Client: What surface does this minibinder cover on its target, alkyl hydroperoxide reductase C?

The target sequence is MVKVRQKAPTFEETAYVKGEFKTVKLSDYKGKWVVLFFYPLDFTFICPTEIERFAQMEKDFQKHNAVVLAASTDSEFSHKNWFESDTRLKGVKYPVIADTAHRLSSAYGVLLPDKGVALRGTFIIDPDGTLRYSVVSDLSVGRNVDETLRALQALQSGELCPVEWEPGQKTLGKA

The starting binder is SIEEVIKELKSFKRLIKNMVEEGRYMIKEFRKNGDKKGLKEFLKHQKEYAKNLRKRAKKTLKKLIKLIKKQ

Here is the predicted structure of the unmutated complex.
């Protein structure tokens, strides 16, 4: 079970990245914030909308010293064939991890073992590898990517952010 | 390598399963909600996915045939 304030589960997996297969490790991102999100399946109608939204917002995450990583239990070949054939996904530049062994999905507590797919999980890992934010929803609930960016900025402020805080609003002091 | 091509071919089988499973669910939901426009657009999307998948699978099979001939 992953827990906020504890070390995020490490990983070393093959990812699809802009036409290539590369090994990605959590340690590759030391010094940066990591937004890791899971989606259930390649070659579906619904999943591309969330994936595309993270891609549209990637520069916003980068402005805040954060990288985006996606994961599903599909293979790197599945990722390559899907991301290169769906026009909504051709703009995706962040790595898409192939969790074919289910190690990553299991470690982050999002695996449905009887279906072999991941729930919709979104995790924020700080530059030291500590898990700071964790949201897991059922397959039917789409994600709010703007909320992910808001949460990142709240965590980066290092201050107590009141209920419904938005960037630029007053805080309650140091956290 | 022959092993990499086999792995890619297996991935197409999984992708077909993914499409069929979602397709059954989505068609049922569009019909339940009376969303004829959404259903039409979904079926058009599924047709394009199937066309793209077929094209890519044929390309991968050609790679396999070439590798077998070299043995």
């Amino acid at each position: 079970m992953v827990k906020v304030r504890q070390k995020a589960p490490t990983f070393e997996e093959t990812a699809y990245v802009k036409g290539e297969f590369k090994t990605v490790k959590l340690s590759d991102y030391k010094g940066k914030w990591v937004v890791l999100f899971f989606y259930p399946l390649d070659f579906t109608f619904i999943c591309p909308t969330e994936i595309e939204r993270f891609a549209q917002m990637e520069k916003d995450f980068q402005k805040h010293n954060a990288v985006v990583l996606a994961a599903s239990t599909d293979s790197e070949f599945s990722h390559k064939n899907w991301f290169e054939s769906d026009t909504r996904l051709k703009g995706v530049k962040y790595p898409v991890i192939a969790d074919t062994a289910h190690r990553l999905s299991s470690a982050y507590g999002v695996l449905l073992p009887d279906k072999g797919v991941a729930l919709r999980g979104t995790f924020i890992i700080d530059p030291d590898g500590t898990l700071r934010y964790s949201v897991v929803s059922d397959l039917s609930v789409g994600r709010n990517v703007d909320e992910t960016l808001r949460a990142l900025q709240a965590l980066q402020s290092g201050e107590l952010c009141p209920v419904e805080w938005e960037p630029g609003q007053k805080t309650l002091g140091k956290a | 390598s022959i092993e990499e091509v086999i792995k890619e071919l297996k991935s197409f089988k999984r992708l077909i399963k993914n499409m069929v499973e979602e397709g059954r669910y989505m068609i049922k939901e569009f019909r339940k909600n009376g969303d004829k426009k959404g259903l039409k657009e979904f079926l058009k999307h599924q047709k394009e996915y199937a066309k793209n998948l077929r094209k890519r699978a044929k390309k991968t099979l050609k790679k396999l045939i070439k590798l077998i001939k070299k043995q």

Consultant: Two binder helices lie across a largely hydrophobic target loop, L41 to I46, and a neighbouring stretch from T73 to R88 that includes a helix. The structures and binding outcomes here are all computational predictions, plausible estimates from a model and not measurements. Each design modifies the best one so far, the parent.

Client: The first swap is E to N at position 8. The binder's E8 rests on target F77 and hydrogen-bonds to N81.

Consultant: This is expected to enhance affinity greatly, and the design becomes the parent. N8 keeps both contacts, while binder E4 now reaches F77 and binder S11 bonds to N81. A shorter, uncharged side chain may let the helix settle closer.

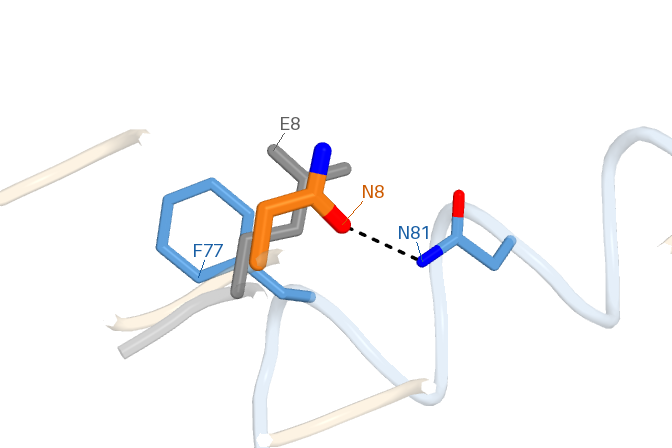
E to N at position 8 beside target F77 and N81, with the old side chain gray, the new one orange and target residues blue. Here and below, any dashes link polar atoms that lie close in one sampled model; some don't hold up in repeat predictions, and the text doesn't count them.

Client: What about H to Y at position 45? That histidine touches target F45 and hydrogen-bonds to R88.

Consultant: Predicted binding is weaker, so the histidine stays. Tyrosine preserves those interactions, packs against R88 and adds a bond to target D86, so the contacts don't explain the decline.

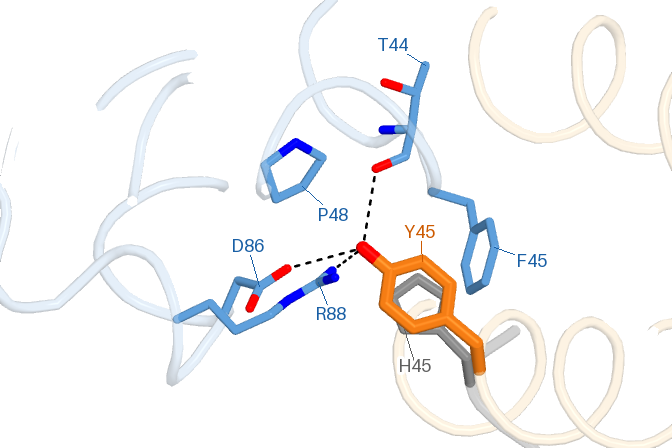
H to Y at position 45, near target F45, D86 and R88.

Client: Suppose we combine N to E at position 8, R to F at position 14 and Y to M at position 49. On the target, N8 meets F77 and N81, and R14 bonds to T73 and salt-bridges D74. Y49 lies against F43, T44, W82 and D86, hydrogen-bonding to all but F43.

Consultant: The set is predicted to be deleterious and is dropped. E8 holds the same partners, but binder S11 loses F77 and N81. F14 reaches only target L41, and M49 touches F43, S85 and D86 without hydrogen bonds. Undoing the earlier swap and removing the salt bridge are plausible costs, though neither is isolated here.

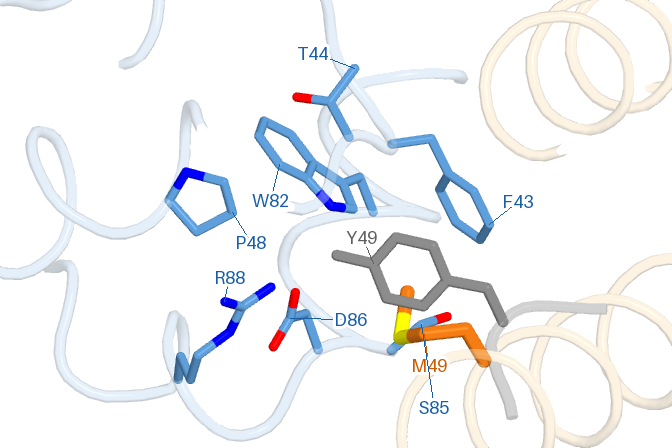
Y to M at position 49, with target F43, T44, W82, S85 and D86.

Client: And M to I at position 19, where methionine leans on target F43?

Consultant: That design is less likely to bind, by the model, and the parent stands. I19 still touches F43, but binder N18 loses its bonds to target D42 and D74, and binder M26 leaves F45. The branched side chain may shift its neighbours in this parent.

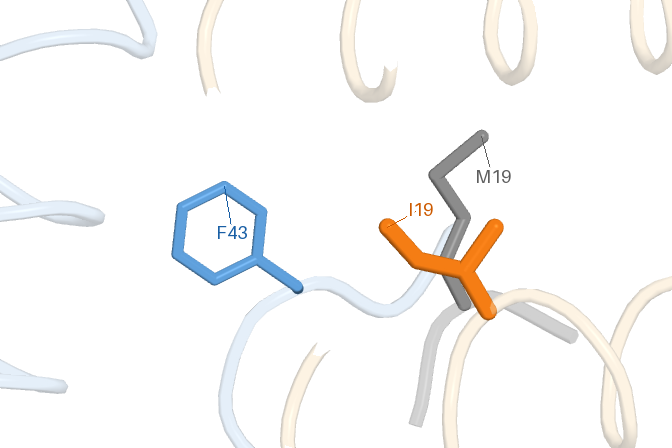
M to I at position 19, next to target F43.

Client: Take L to E at position 15, M to K at position 19 and E to Y at position 22. L15 contacts target D42, F43 and S78, and M19 contacts F43. E22 lies along T44 and F45, bonding to the backbone of F45 and I46.

Consultant: These swaps are predicted to be severely damaging and are discarded. The model cannot place the binder reliably, so there are no new contacts to read. Putting charges against F43 and removing a backbone-binding carboxylate could both contribute.

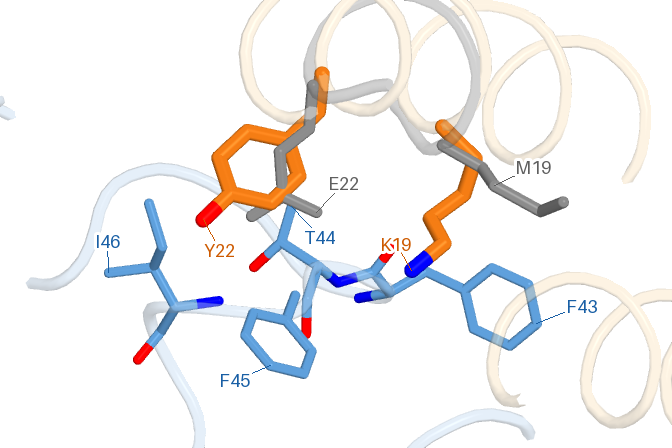
E to Y at position 22 and M to K at position 19, overlaid on the parent's pose by target F43, T44, F45 and I46.

Client: How about E to R at position 4, E to L at position 22 and F to T at position 42? E4 touches target F77, E22 holds the loop backbone, and the binder's F42 sits against target F45.

Consultant: Predicted binding is far weaker, and none is kept. Again the binder's placement is uncertain. Leucine cannot hydrogen-bond through its side chain, and threonine offers F45 less surface, but their effects can't be separated.

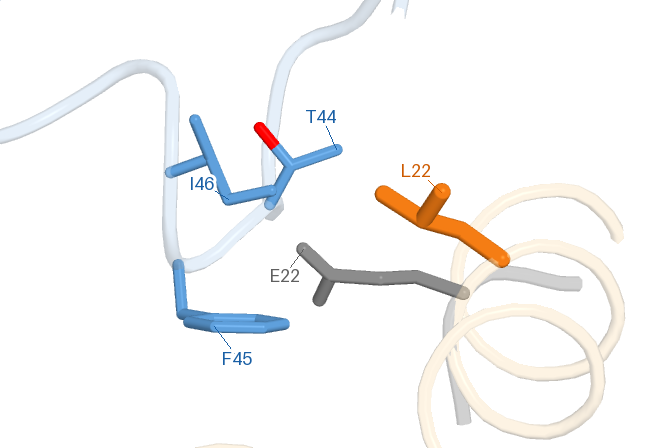
E to L at position 22, beside target T44, F45 and I46.

Client: What of K to R at position 7? The lysine lies on target F77.

Consultant: It is predicted to be neutral, so K7 remains. Arginine makes the same contact, suggesting either long side chain can cover the ring.

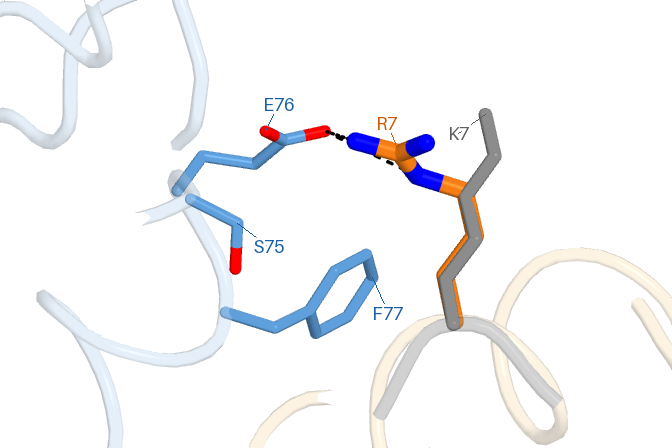
K to R at position 7, near target S75, E76 and F77.

Client: Consider L to I at position 9, E to D at position 22 and Y to L at position 49. L9 has no lasting target contact, E22 grips the loop, and Y49 hydrogen-bonds to target T44, W82 and D86.

Consultant: Together they are predicted to be beneficial, and all three enter the parent. I9 stays off the interface. D22 touches T44 and keeps the F45 backbone bond, though not the one to I46. L49 packs against F43, S85 and D86, while binder H45 trades its F45 contact for a bond to D86 and packing on R88. No single swap earns the credit, but the tyrosine's hydrogen bonds appear dispensable in this combination.

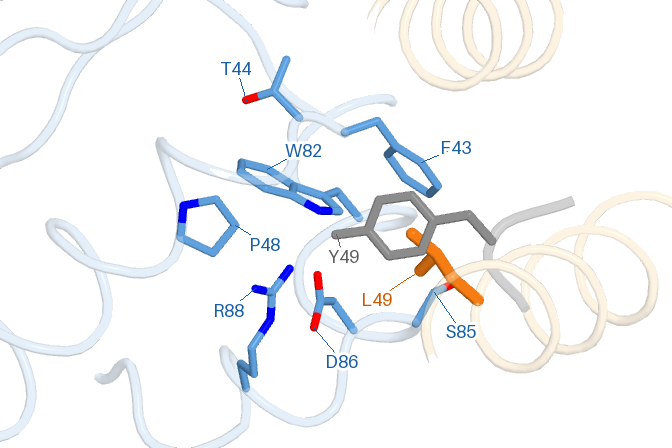
Y to L at position 49, among target F43, T44, W82, S85 and D86.

Client: What happens with L to I at position 15? That leucine now touches target F43 and S78.

Consultant: The model finds this design more likely to bind, making it the parent. I15 keeps both contacts and adds N81. Binder N18 regains a bond to target D74 that the previous parent lacked, and binder H45 returns to F45. Isoleucine's shape probably fits better between the target's loop and helix.

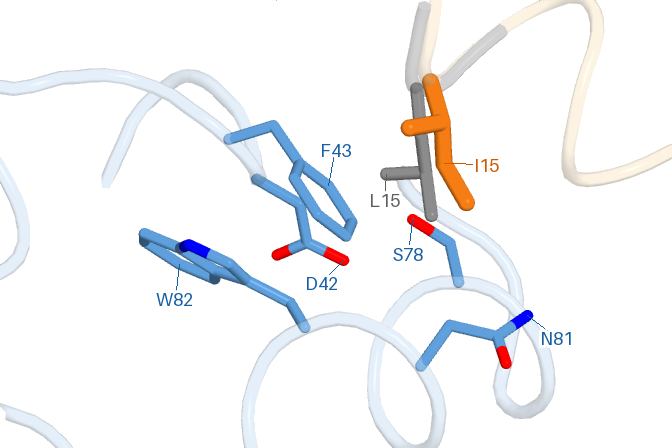
L to I at position 15, with target F43, S78 and N81.

Client: Now take I to F at position 16, H to Y at position 45 and R to I at position 56. I16 has no steady target partner, and H45 meets F45, D86 and R88. R56 bonds to N81 and salt-bridges E84, though it sits near the positive K80.

Consultant: The combination is expected to reduce affinity, so the parent is unchanged. F16 finds no steady partner either. Y45 keeps F45 and D86 and bonds to the T44 backbone, but leaves R88. I56 merely touches N81, which binder F12 and I15 no longer reach. Losing the arginine's polar contacts is one possible cause.

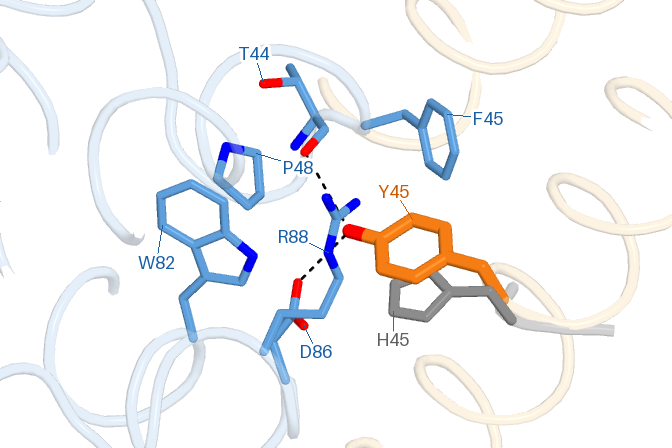
H to Y at position 45, near target T44, F45, D86 and R88.

Client: And H to Y at position 45 alone, replacing the histidine that meets target F45, D86 and R88?

Consultant: Here it is predicted to be tolerated, without a gain, and H45 stays. Tyrosine again exchanges R88 for the T44 backbone. This points to position 16 or 56, or the combination, for the previous decline. Tyrosine has no predicted advantage in either parent.

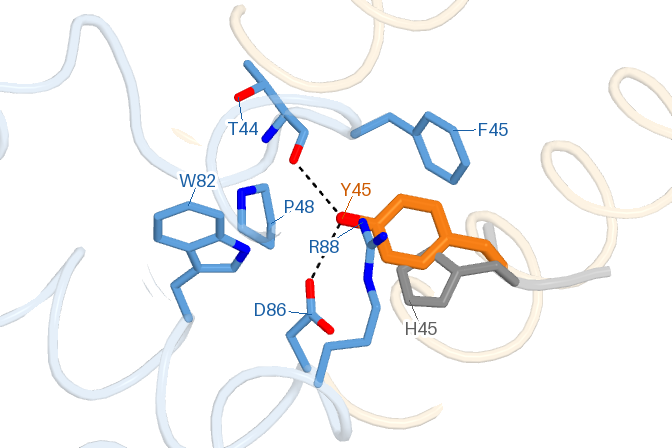
H to Y at position 45 as a single swap, with target T44, F45, D86 and R88.

Client: Does M to I at position 19 behave as before? Methionine still rests on target F43.

Consultant: This time predicted binding is about the same, and M19 is retained. I19 touches F43 and binder S11 slips off S78, but N18 keeps its bonds. The swap's cost seems to depend on the surrounding residues.

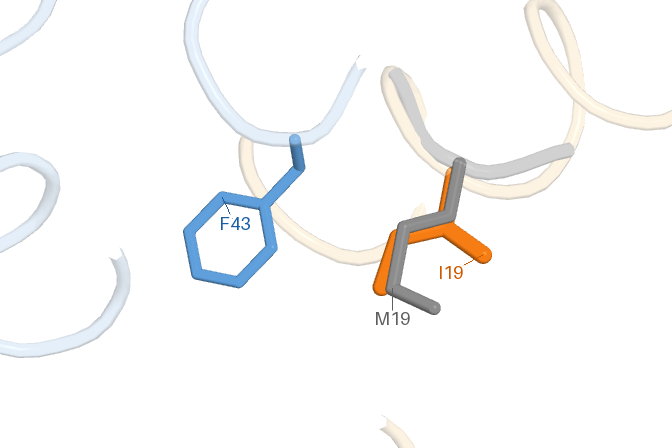
M to I at position 19, against target F43.

Client: What about R to K at position 14? The arginine bonds to target T73, and packs against and salt-bridges D74.

Consultant: Little change in affinity is expected, so R14 remains. Lysine preserves only the salt bridge, while binder S11 loses S78 and N18 loses D74. Positive charge may be the main thing this position supplies.

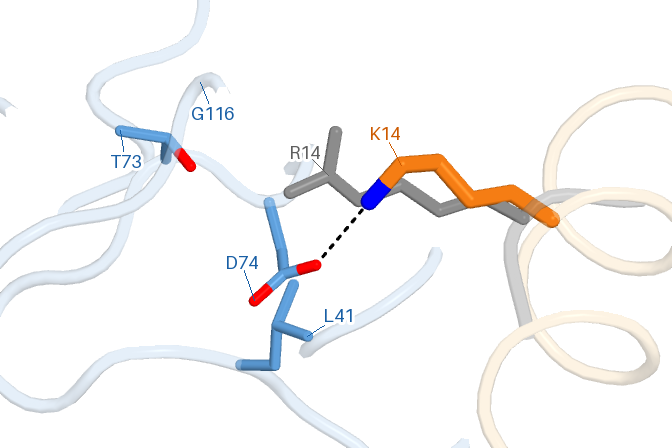
R to K at position 14, by target T73 and D74.

Client: And S to Q at position 11? Serine sits against target F77 and S78 and bonds to N81.

Consultant: That swap is predicted to be deleterious and is left out. Glutamine bonds to target S75 instead, while binder R14 loses T73, I15 loses S78 and N18 loses D74. The longer side chain probably crowds a close approach between the helices.

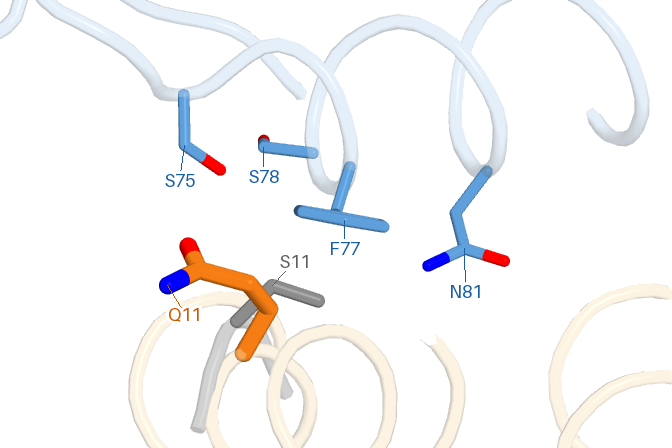
S to Q at position 11, with target S75, F77, S78 and N81.

Client: Consider E to Y at position 4, N to H at position 18 and M to D at position 19. On the target, E4 touches F77, N18 touches L41 and bonds to D74 and the D42 backbone, and M19 covers F43.

Consultant: This design is much less likely to bind, by the model, and the parent holds. Y4 adds target F21, but H18 retains only L41, D19 hardly reaches F43, and binder R14 loses T73. Lost hydrogen bonds and a charge beside F43 are likely contributors, though neither is tested alone.

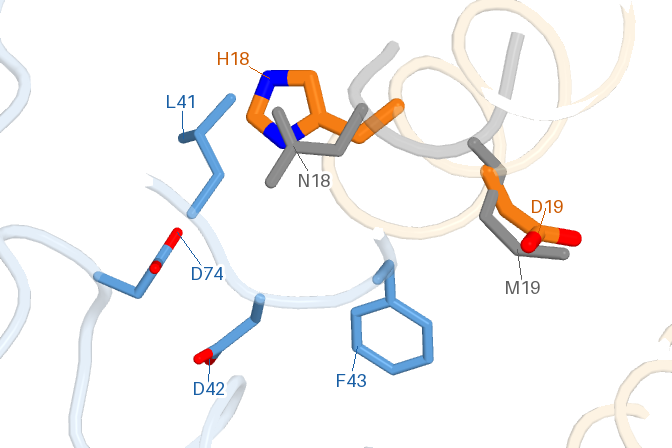
N to H at position 18 and M to D at position 19, near target L41, D42, F43 and D74.

Client: Which design is best overall?

Consultant: The one carrying N8, I9, I15, D22 and L49. Its modelled interface is confident, and its predicted binding is far stronger than the starting binder's.

Its sequence is SIEEVIKNIKSFKRIIKNMVEDGRYMIKEFRKNGDKKGLKEFLKHQKELAKNLRKRAKKTLKKLIKLIKKQ

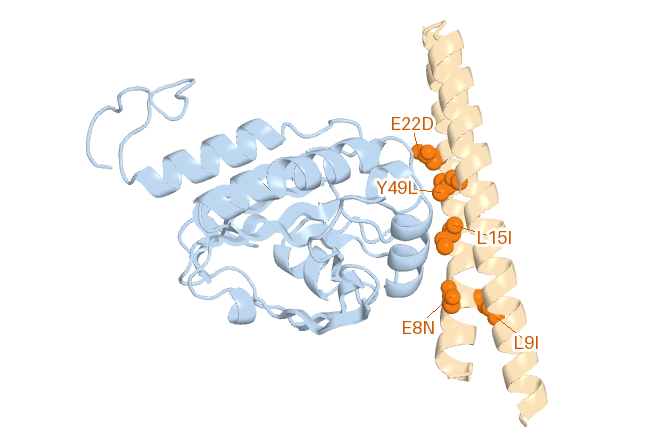
The final complex, with the target pale blue, the binder pale orange and side chains that differ from the start as orange spheres.

Client: So what does this target want from a binder?

Consultant: The predictions favor hydrophobic cover for target F43, from binder I15, M19, L49 and L53, with M26 and F42 against target F45. Beside target F77 and N81, they favor neutral asparagine at position 8 and small serine at 11.

Polar contacts surround that core: a positive residue at 14 for target D74, asparagine at 18 and a carboxylate at 22 for the loop backbone, histidine at 45 for D86 and R88, and arginine at 56 for N81 and E84. Support for positions 18, 22, 42, 49 and 56 comes only from combined swaps, and M26 and L53 are untested.

The predictions argue against a longer side chain at 11 and, less directly, against charges facing F43 or the loss of the backbone-binding groups. They favor a close fit over simply adding contacts.